# Designing a minibinder against a bacterial ATP-binding protein

Target, a bacterial ATP-binding protein or one of its domains: MQQGESLTLEFKSDAKCLPDCDLIAAVVSLANTNGGSLILGVEGSGEVTGLHRKHQSMQGLSAFIANKTTPPVFVEVIGHQLDDCTIAQIIVQKSRQLISTSEDLLQHRRFVVA

Starting binder: MLEEIIREAAREMSRFRDPEIAERMLRNFVRFVERRRNAPNAERRARSFLRILLSILETNDELERRQQ

Predicted starting complex, target first:
């Protein structure tokens, strides 16, 4: 029986500007499990709503993620143009080290090794 | 027309290693097409989104190969 795994492809809405904590949590989850892509600008319903104006810079997204993860996670971000919208594909490689958010370290949270 | 594009999407997505991800992507594609069925340039928009989804799937498949 095939064991259920974490999703390696995840869609997130950015219509109301995805909160920083949710963006970082999604990246950290992918990095600590199987890696994958986080797609910003697509609703769970499949509707393409695009990136918020604050997330239009692919380099800005990658720099923000590296700054908020410990050790830093260096992602590749690809912009895709569809109609009048841009969506972002954030490519996250599986990490050999357990990744945390910088905010989690300030809270002194313990990590569970599975 | 649009049904033909949906069948093309199903064929193309069946070629990827992770059938569960491919099925989810096809479902998202079908939802996109149905929501825009009566819009101007529905076929062009469907093909553009299909191209993007196939690019995303190809990237994901490559990432999975590197991690095995």
């Amino acid at each position: 029986m095939q064991q259920g795994e974490s999703l390696t492809l995840e869609f997130k809405s950015d219509a109301k500007c995805l909160p920083d904590c949710d963006l970082i949590a999604a990246v950290v989850s992918l990095a600590n499990t199987n890696g994958g892509s986080l797609i910003l600008g697509v609703e769970g319903s499949g509707e393409v709503t695009g990136l918020h104006r604050k997330h239009q810079s692919m380099q800005g997204l990658s720099a923000f993620i590296a700054n908020k993860t410990t050790p830093p996670v260096f992602v590749e971000v690809i912009g895709h143009q569809l109609d009048d919208c841009t969506i972002a594909q954030i490519i996250v490689q599986k990490s050999r080290q357990l990744i945390s958010t910088s905010e989690d370290l300030l809270q002194h949270r313990r990590f569970v090794v599975a | 027309m649009l049904e033909e594009i949906i069948r093309e999407a199903a064929r193309e997505m069946s070629r990827f290693r992770d059938p569960e991800i491919a099925e989810r992507m096809l479902r998202n594609f079908v939802r996109f097409v149905e929501r825009r069925r009566n819009a101007p340039n529905a076929e062009r928009r469907a093909r553009s989104f299909l191209r993007i989804l196939l690019s995303i799937l190809e990237t994901n498949d490559e990432l999975e190969r590197r991690q095995q």

All structures and shifts in binding here come from prediction, not measurement.

## Along the binder's helices

Q: Does Asn60→Asp retain, exceed or fall short of the binding of the baseline, the starting design?

A: It is predicted to fall short. On binder helix 3, Asn60 only grazes target Thr8, Gly36 and Ser37. Aspartate yields no reliable pose, so a penalty for placing charge against these uncharged residues is only a guess.

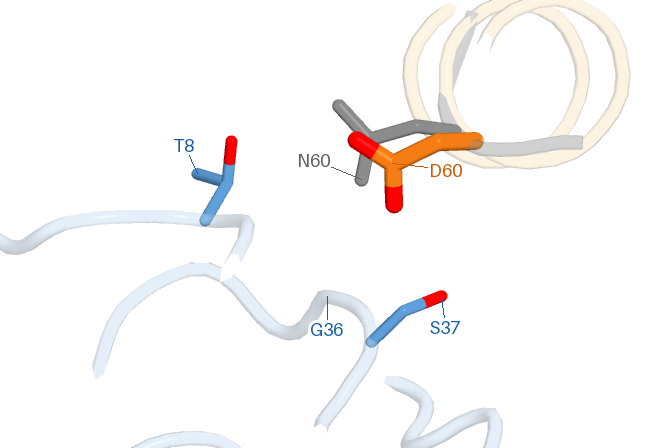
Asn60→Asp, overlaid on the earlier design's pose near target Thr8, Gly36 and Ser37, with the old side chain gray, the new one orange and target residues blue. These views use one predicted model apiece and draw its polar contacts as dashes; a bond that most other predictions lack is treated as absent in the text.

Q: Should I prioritize Ile6→Val when choosing which binders to make?

A: There is no particular reason to; predicted binding is about unchanged. Neither side chain at this helix 1 position makes lasting contact with the target. Binder Arg44 gains a salt bridge to target Asp83, without evident benefit. The baseline stays.

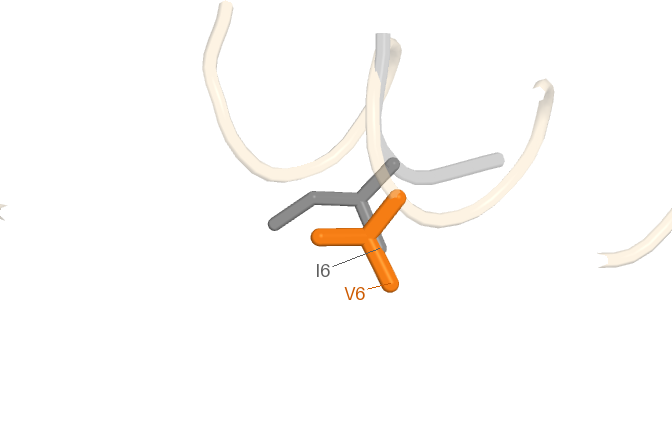
Ile6→Val, with no target residue near enough to draw.

Q: I'm tempted to drop Asn28→Val. Would that mean missing a better binder?

A: Yes, keep it; it is predicted to bind far better. On helix 2, Asn28 merely brushes target Phe11, Gly44 and Gly46, whereas valine packs against Phe11, Val42 and Gly46. A nonpolar side chain probably suits this greasy patch better than an amide, which gives up water to enter it.

Binder Arg24 also gains packing on target Phe11, and binder Arg31 on target Gly46 and Glu47, while binder Ile52 and Ile56 lose target Leu82 and Leu9, respectively. This candidate becomes the baseline.

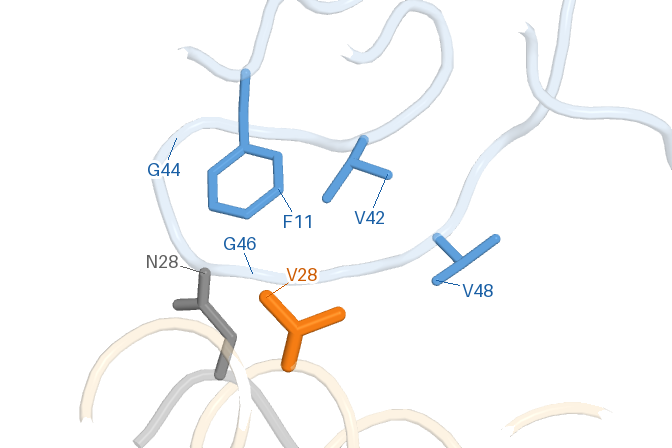
Asn28→Val beside target Phe11, Val42, Gly44, Gly46 and Val48.

Q: How does Leu63→Gln compare with the baseline?

A: It retains about the same predicted binding. Leu63, on helix 3, rests against target Gly36 and Ile91. Glutamine keeps Gly36 and exchanges the Ile91 packing for a hydrogen bond to the backbone of target Val92, apparently an even trade. Leucine stays.

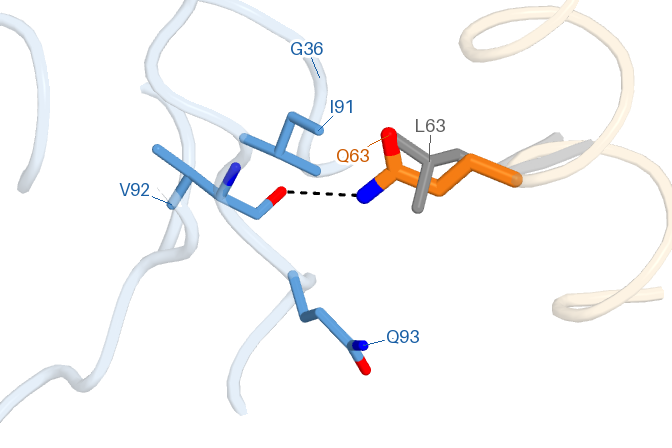
Leu63→Gln beside target Gly36, Ile91, Val92 and Gln93.

Q: Does Ile21→Trp deserve priority?

A: No; predicted binding falls. On helix 2, tryptophan preserves isoleucine's packing on target Thr8 and Leu9 and adds a hydrogen bond to the Leu7 backbone. Binder Asn60 trades its hydrogen bond with target Thr8 for one with Ser37 and gains packing on Leu9, while binder Leu63 reaches target Leu7. These contacts do not explain the decline.

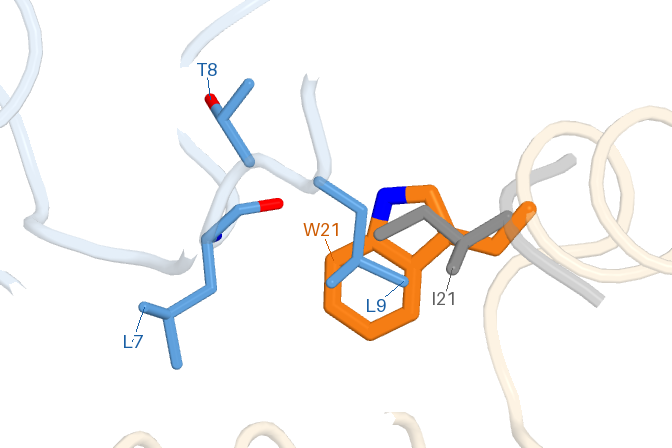
Ile21→Trp beside target Leu7, Thr8 and Leu9.

## The target's Asp83–Asp84 loop

Q: Would dropping Arg44→Ser mean missing a better binder?

A: No, drop it; modelled binding declines. In the baseline, Arg44 on helix 3 forms a salt bridge with target Asp83. Serine, short and neutral, holds no stable contact, so the lost charge pair is the likely cause.

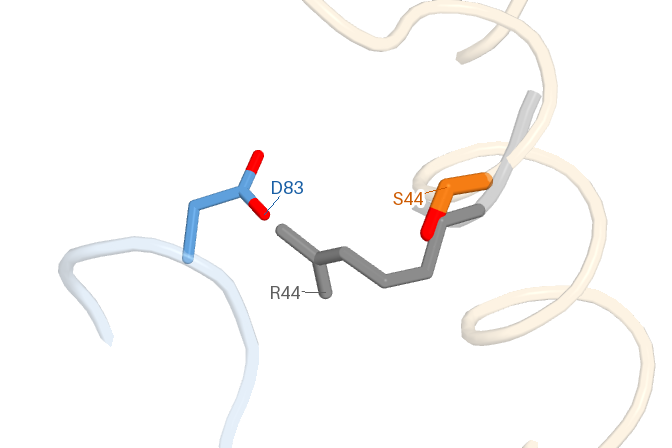
Arg44→Ser beside target Asp83.

Q: Does Arg36→Asn match, exceed or fall short of the baseline?

A: It falls short in the prediction. Arg36, on helix 2, pairs with target Asp84, while asparagine finds no steady partner. Along the same helix, binder Arg24, Val28 and Arg31 lose packing on target Phe11, Val42 and Glu47, respectively. Helix 3 gains contacts with target Ser37, His80 and Leu82, but these apparently cannot compensate. The salt bridge may help seat helix 2.

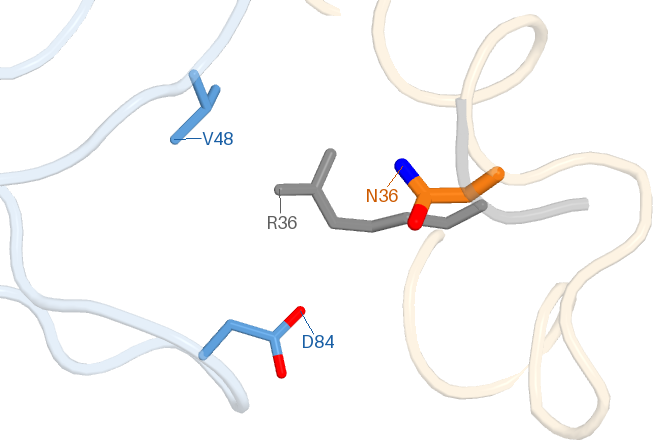
Arg36→Asn beside target Val48 and Asp84.

## Helix 3 along the target's strands

Q: Should Ile56→Tyr be high on my list?

A: No; predicted binding falls sharply. Ile56, midway along helix 3, packs on the target's strand residues Ile39 and Gln89. The tyrosine candidate has no trustworthy pose. Its large, hydroxyl-tipped ring may not fit a space suited to a compact nonpolar group.

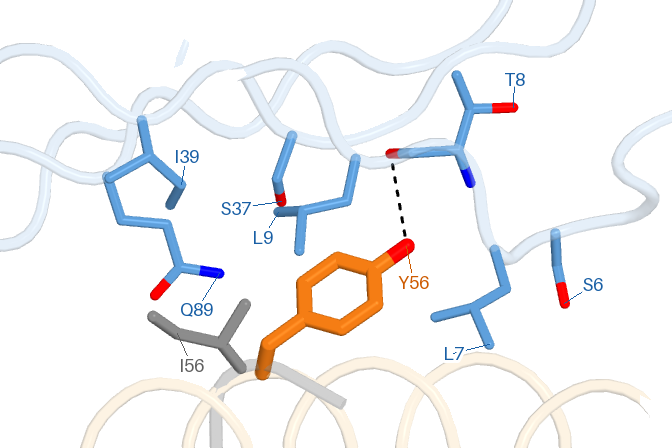
Ile56→Tyr among target residues including Leu9, Ser37, Ile39 and Gln89.

Q: If I skip Ile56→Lys, do I miss a better binder?

A: No; it is expected to bind far worse. Again the model cannot place the binder confidently. Lysine would bring a long, charged side chain to where isoleucine meets target Ile39 and Gln89. Together, the two replacements suggest that this site prefers something compact and wholly nonpolar.

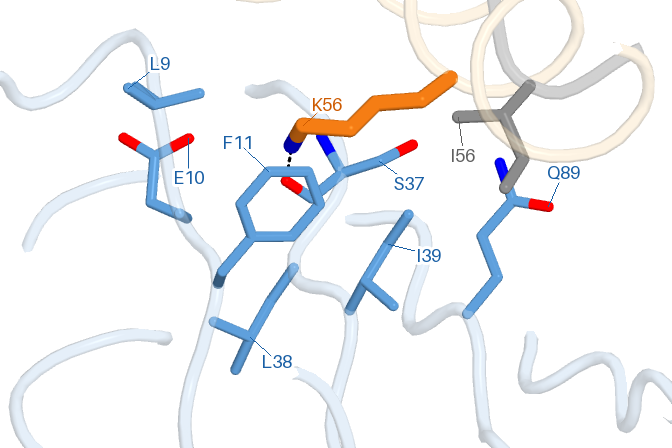
Ile56→Lys among target residues including Leu9, Phe11, Ile39 and Gln89.

Q: Where does Arg66→Asn stand against the baseline?

A: It roughly retains the predicted binding. Near the binder's C-terminus, Arg66 only skims target Gln93, and asparagine makes no persistent contact. There seems to be little to lose here, and the baseline is unchanged.

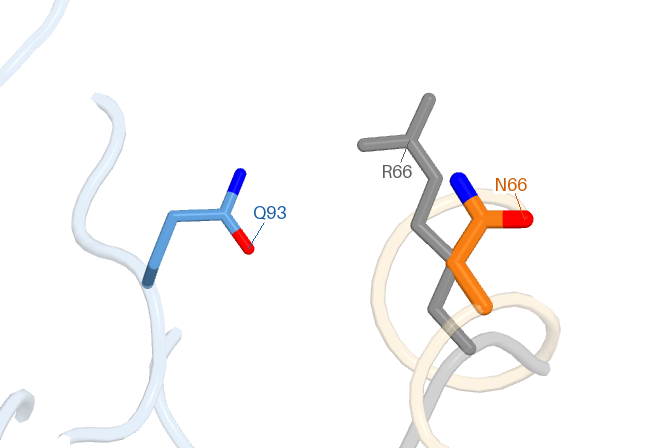
Arg66→Asn beside target Gln93.

Q: Should I prioritize Asn60→Met?

A: Yes; predicted binding rises. In the current baseline, Asn60 packs on and hydrogen-bonds to target Thr8. Methionine gives that up and lies against target Leu7, Leu9 and Ser37. Its flexible nonpolar chain plausibly covers the two leucines in a way that neither asparagine nor aspartate can.

Nearby, binder Ile56 gains packing on target His80, binder Thr59 a hydrogen bond to target Gln89, and binder Leu63 packing on target Leu7. The new baseline carries Asn28→Val + Asn60→Met.

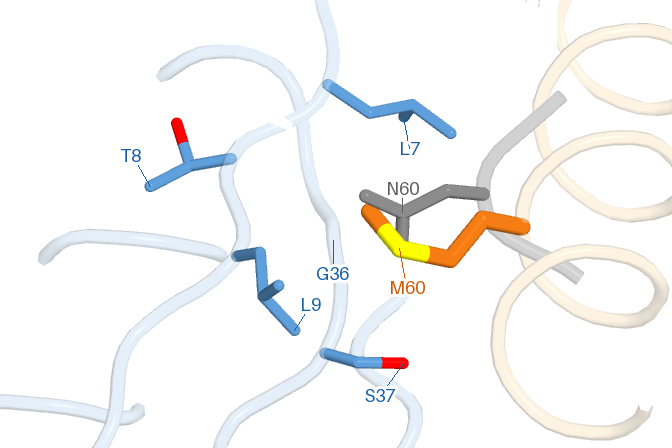
Asn60→Met beside target Leu7, Thr8, Leu9, Gly36 and Ser37.

Q: I'm inclined to leave out Glu64→Asp. Would I lose a better binder?

A: No, it is predicted to bind about the same. Both acids pack on target Leu7 from helix 3, so shortening the side chain preserves charge and contact. Glutamate stays.

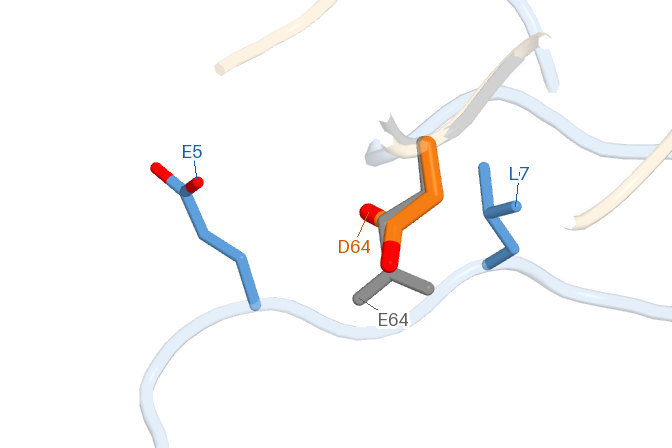
Glu64→Asp beside target Glu5 and Leu7.

Q: Does Leu63→Phe hold, beat or trail the baseline's binding?

A: It trails far behind in the prediction. Binder Leu63 now touches target Leu7, Gly36 and Gln93. Phenylalanine leaves the first two and lies on Ile91, Val92 and Gln93. Although binder Arg66 gains a salt bridge to target Glu76, helix 2 loses packing on target Phe11, Val42 and Glu47. The ring may be too bulky to sit by Gly36, shifting the whole binder.

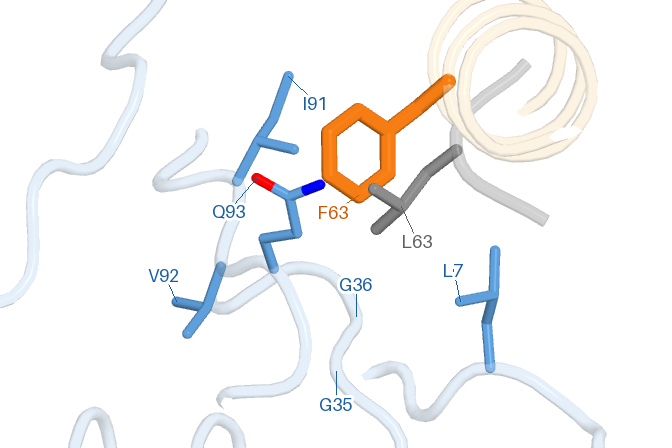
Leu63→Phe among target residues including Leu7, Gly36, Ile91, Val92 and Gln93.

## Where helices 2 and 3 meet the target's loops

Q: Is Arg31→Lys worth prioritizing?

A: Not especially; computed binding is about level. On helix 2, lysine keeps arginine's hydrogen bond to the backbone of target Ser45 and its packing on Gly46 and Glu47. The other Ser45 contacts disappear at no evident cost, suggesting that either long, basic side chain serves. Arginine stays.

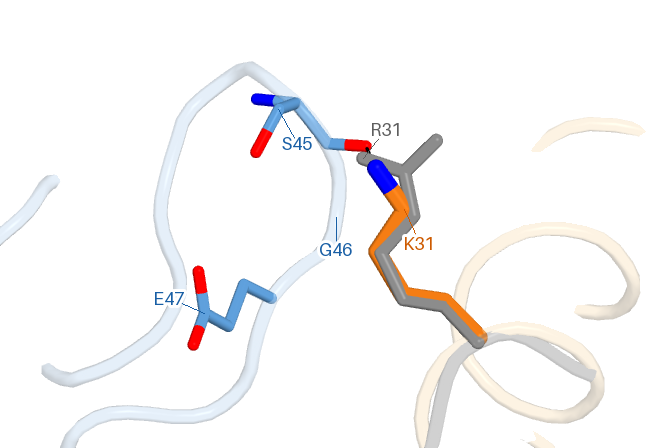
Arg31→Lys beside target Ser45, Gly46 and Glu47.

Q: Would cutting Gln67→Met from the panel cost me a better binder?

A: No, cut it; predicted binding declines. At the end of helix 3, Gln67 hydrogen-bonds to the backbones of target Asn34 and Lys94 and packs on Lys94. Methionine lacks the amide and only grazes those residues and Leu7. Binder Leu63 also loses target Gly36, though binder Asp18 gains a hydrogen bond to target Ser6. This backbone site appears to need a polar partner.

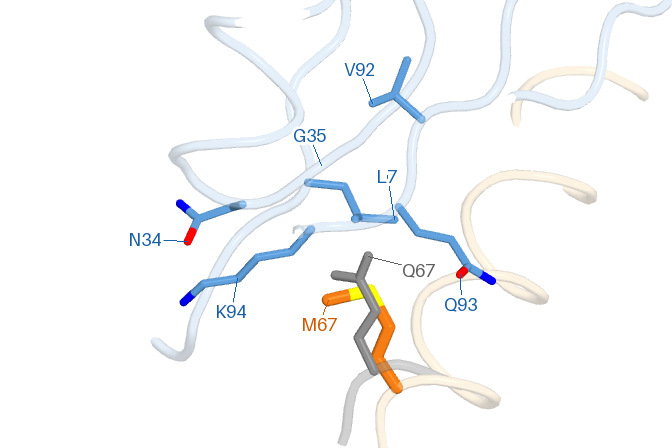
Gln67→Met among target residues including Leu7, Asn34 and Lys94.

Q: Does Leu63→Ile retain, exceed or fall short of the baseline's binding?

A: It is predicted to fall short. Isoleucine gives up leucine's contacts with target Leu7, Gly36 and Gln93, touching only Ile91. The two are equal in size, so branching next to the backbone probably matters. Leucine and the earlier glutamine both reach Gly36, whereas isoleucine and phenylalanine do not.

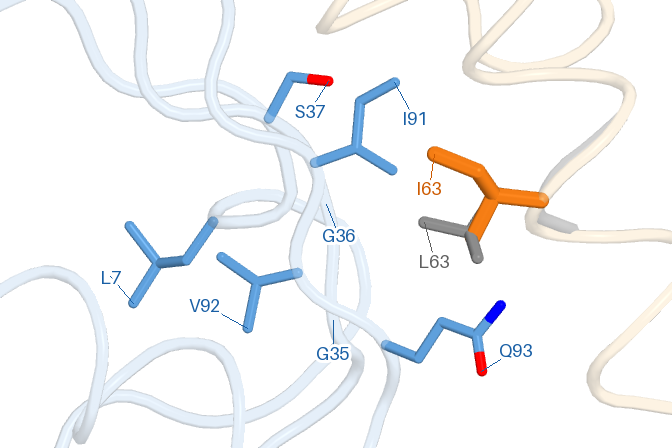
Leu63→Ile among target residues including Leu7, Gly36, Ile91 and Gln93.

Q: Should I give Val28→Phe priority?

A: There is no particular reason to; predicted binding is about the same. The ring packs on target Phe11, Val42 and Gly46, as valine does. Binder Ile21 and Phe32 gain target Leu7 and Leu82, respectively, while binder Arg31 loses its hydrogen bond to the target Ser45 backbone and its packing on Glu47. Nonpolar character seems to matter more than size here. Valine stays.

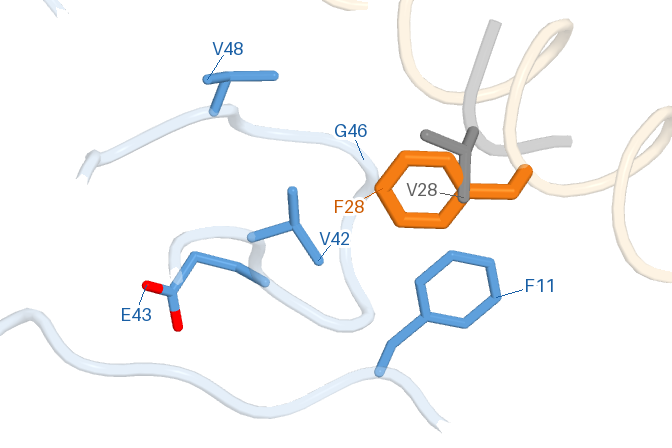
Val28→Phe beside target Phe11, Val42, Glu43, Gly46 and Val48.

## What this target wants from a binder

The best design carries Asn28→Val + Asn60→Met. It has a confidently modelled interface and is predicted to bind far better than the start.

Its sequence: MLEEIIREAAREMSRFRDPEIAERMLRVFVRFVERRRNAPNAERRARSFLRILLSILETMDELERRQQ

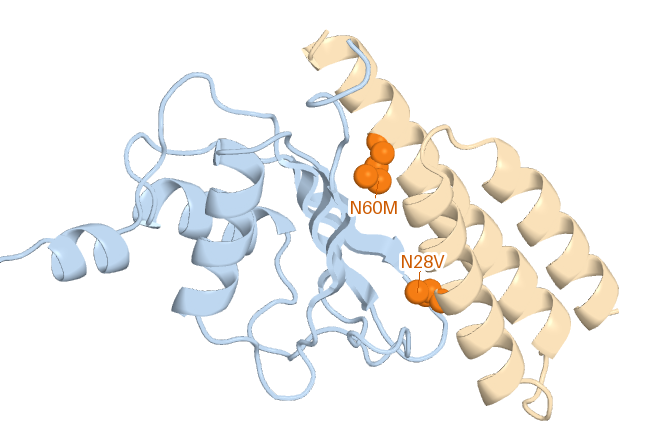
The whole final complex, with the target pale blue, the binder pale orange and the side chains that differ from the start as orange spheres.

The predictions favor nonpolar coverage by helices 2 and 3: valine or phenylalanine at binder position 28 against target Phe11 and Val42, methionine at 60 over target Leu7 and Leu9, and isoleucine at 56 on target Ile39. Binder position 63 does best with a side chain that reaches target Gly36, such as leucine. Binder Met25, Phe32, Phe49 and Ile52 add packing, though no candidate tests them.

Around this core, the predictions favor arginines at binder positions 36 and 44 near the target's acidic loop, arginine or lysine at 31 by target Ser45, and glutamine at 67 for the backbones of target Asn34 and Lys94. Binder positions 6, 64 and 66 tolerate the changes tried.

They disfavor tyrosine or lysine at binder position 56, phenylalanine or isoleucine at 63, aspartate at 60, tryptophan at 21, and removing the charge at 36 or 44 or the amide at 67.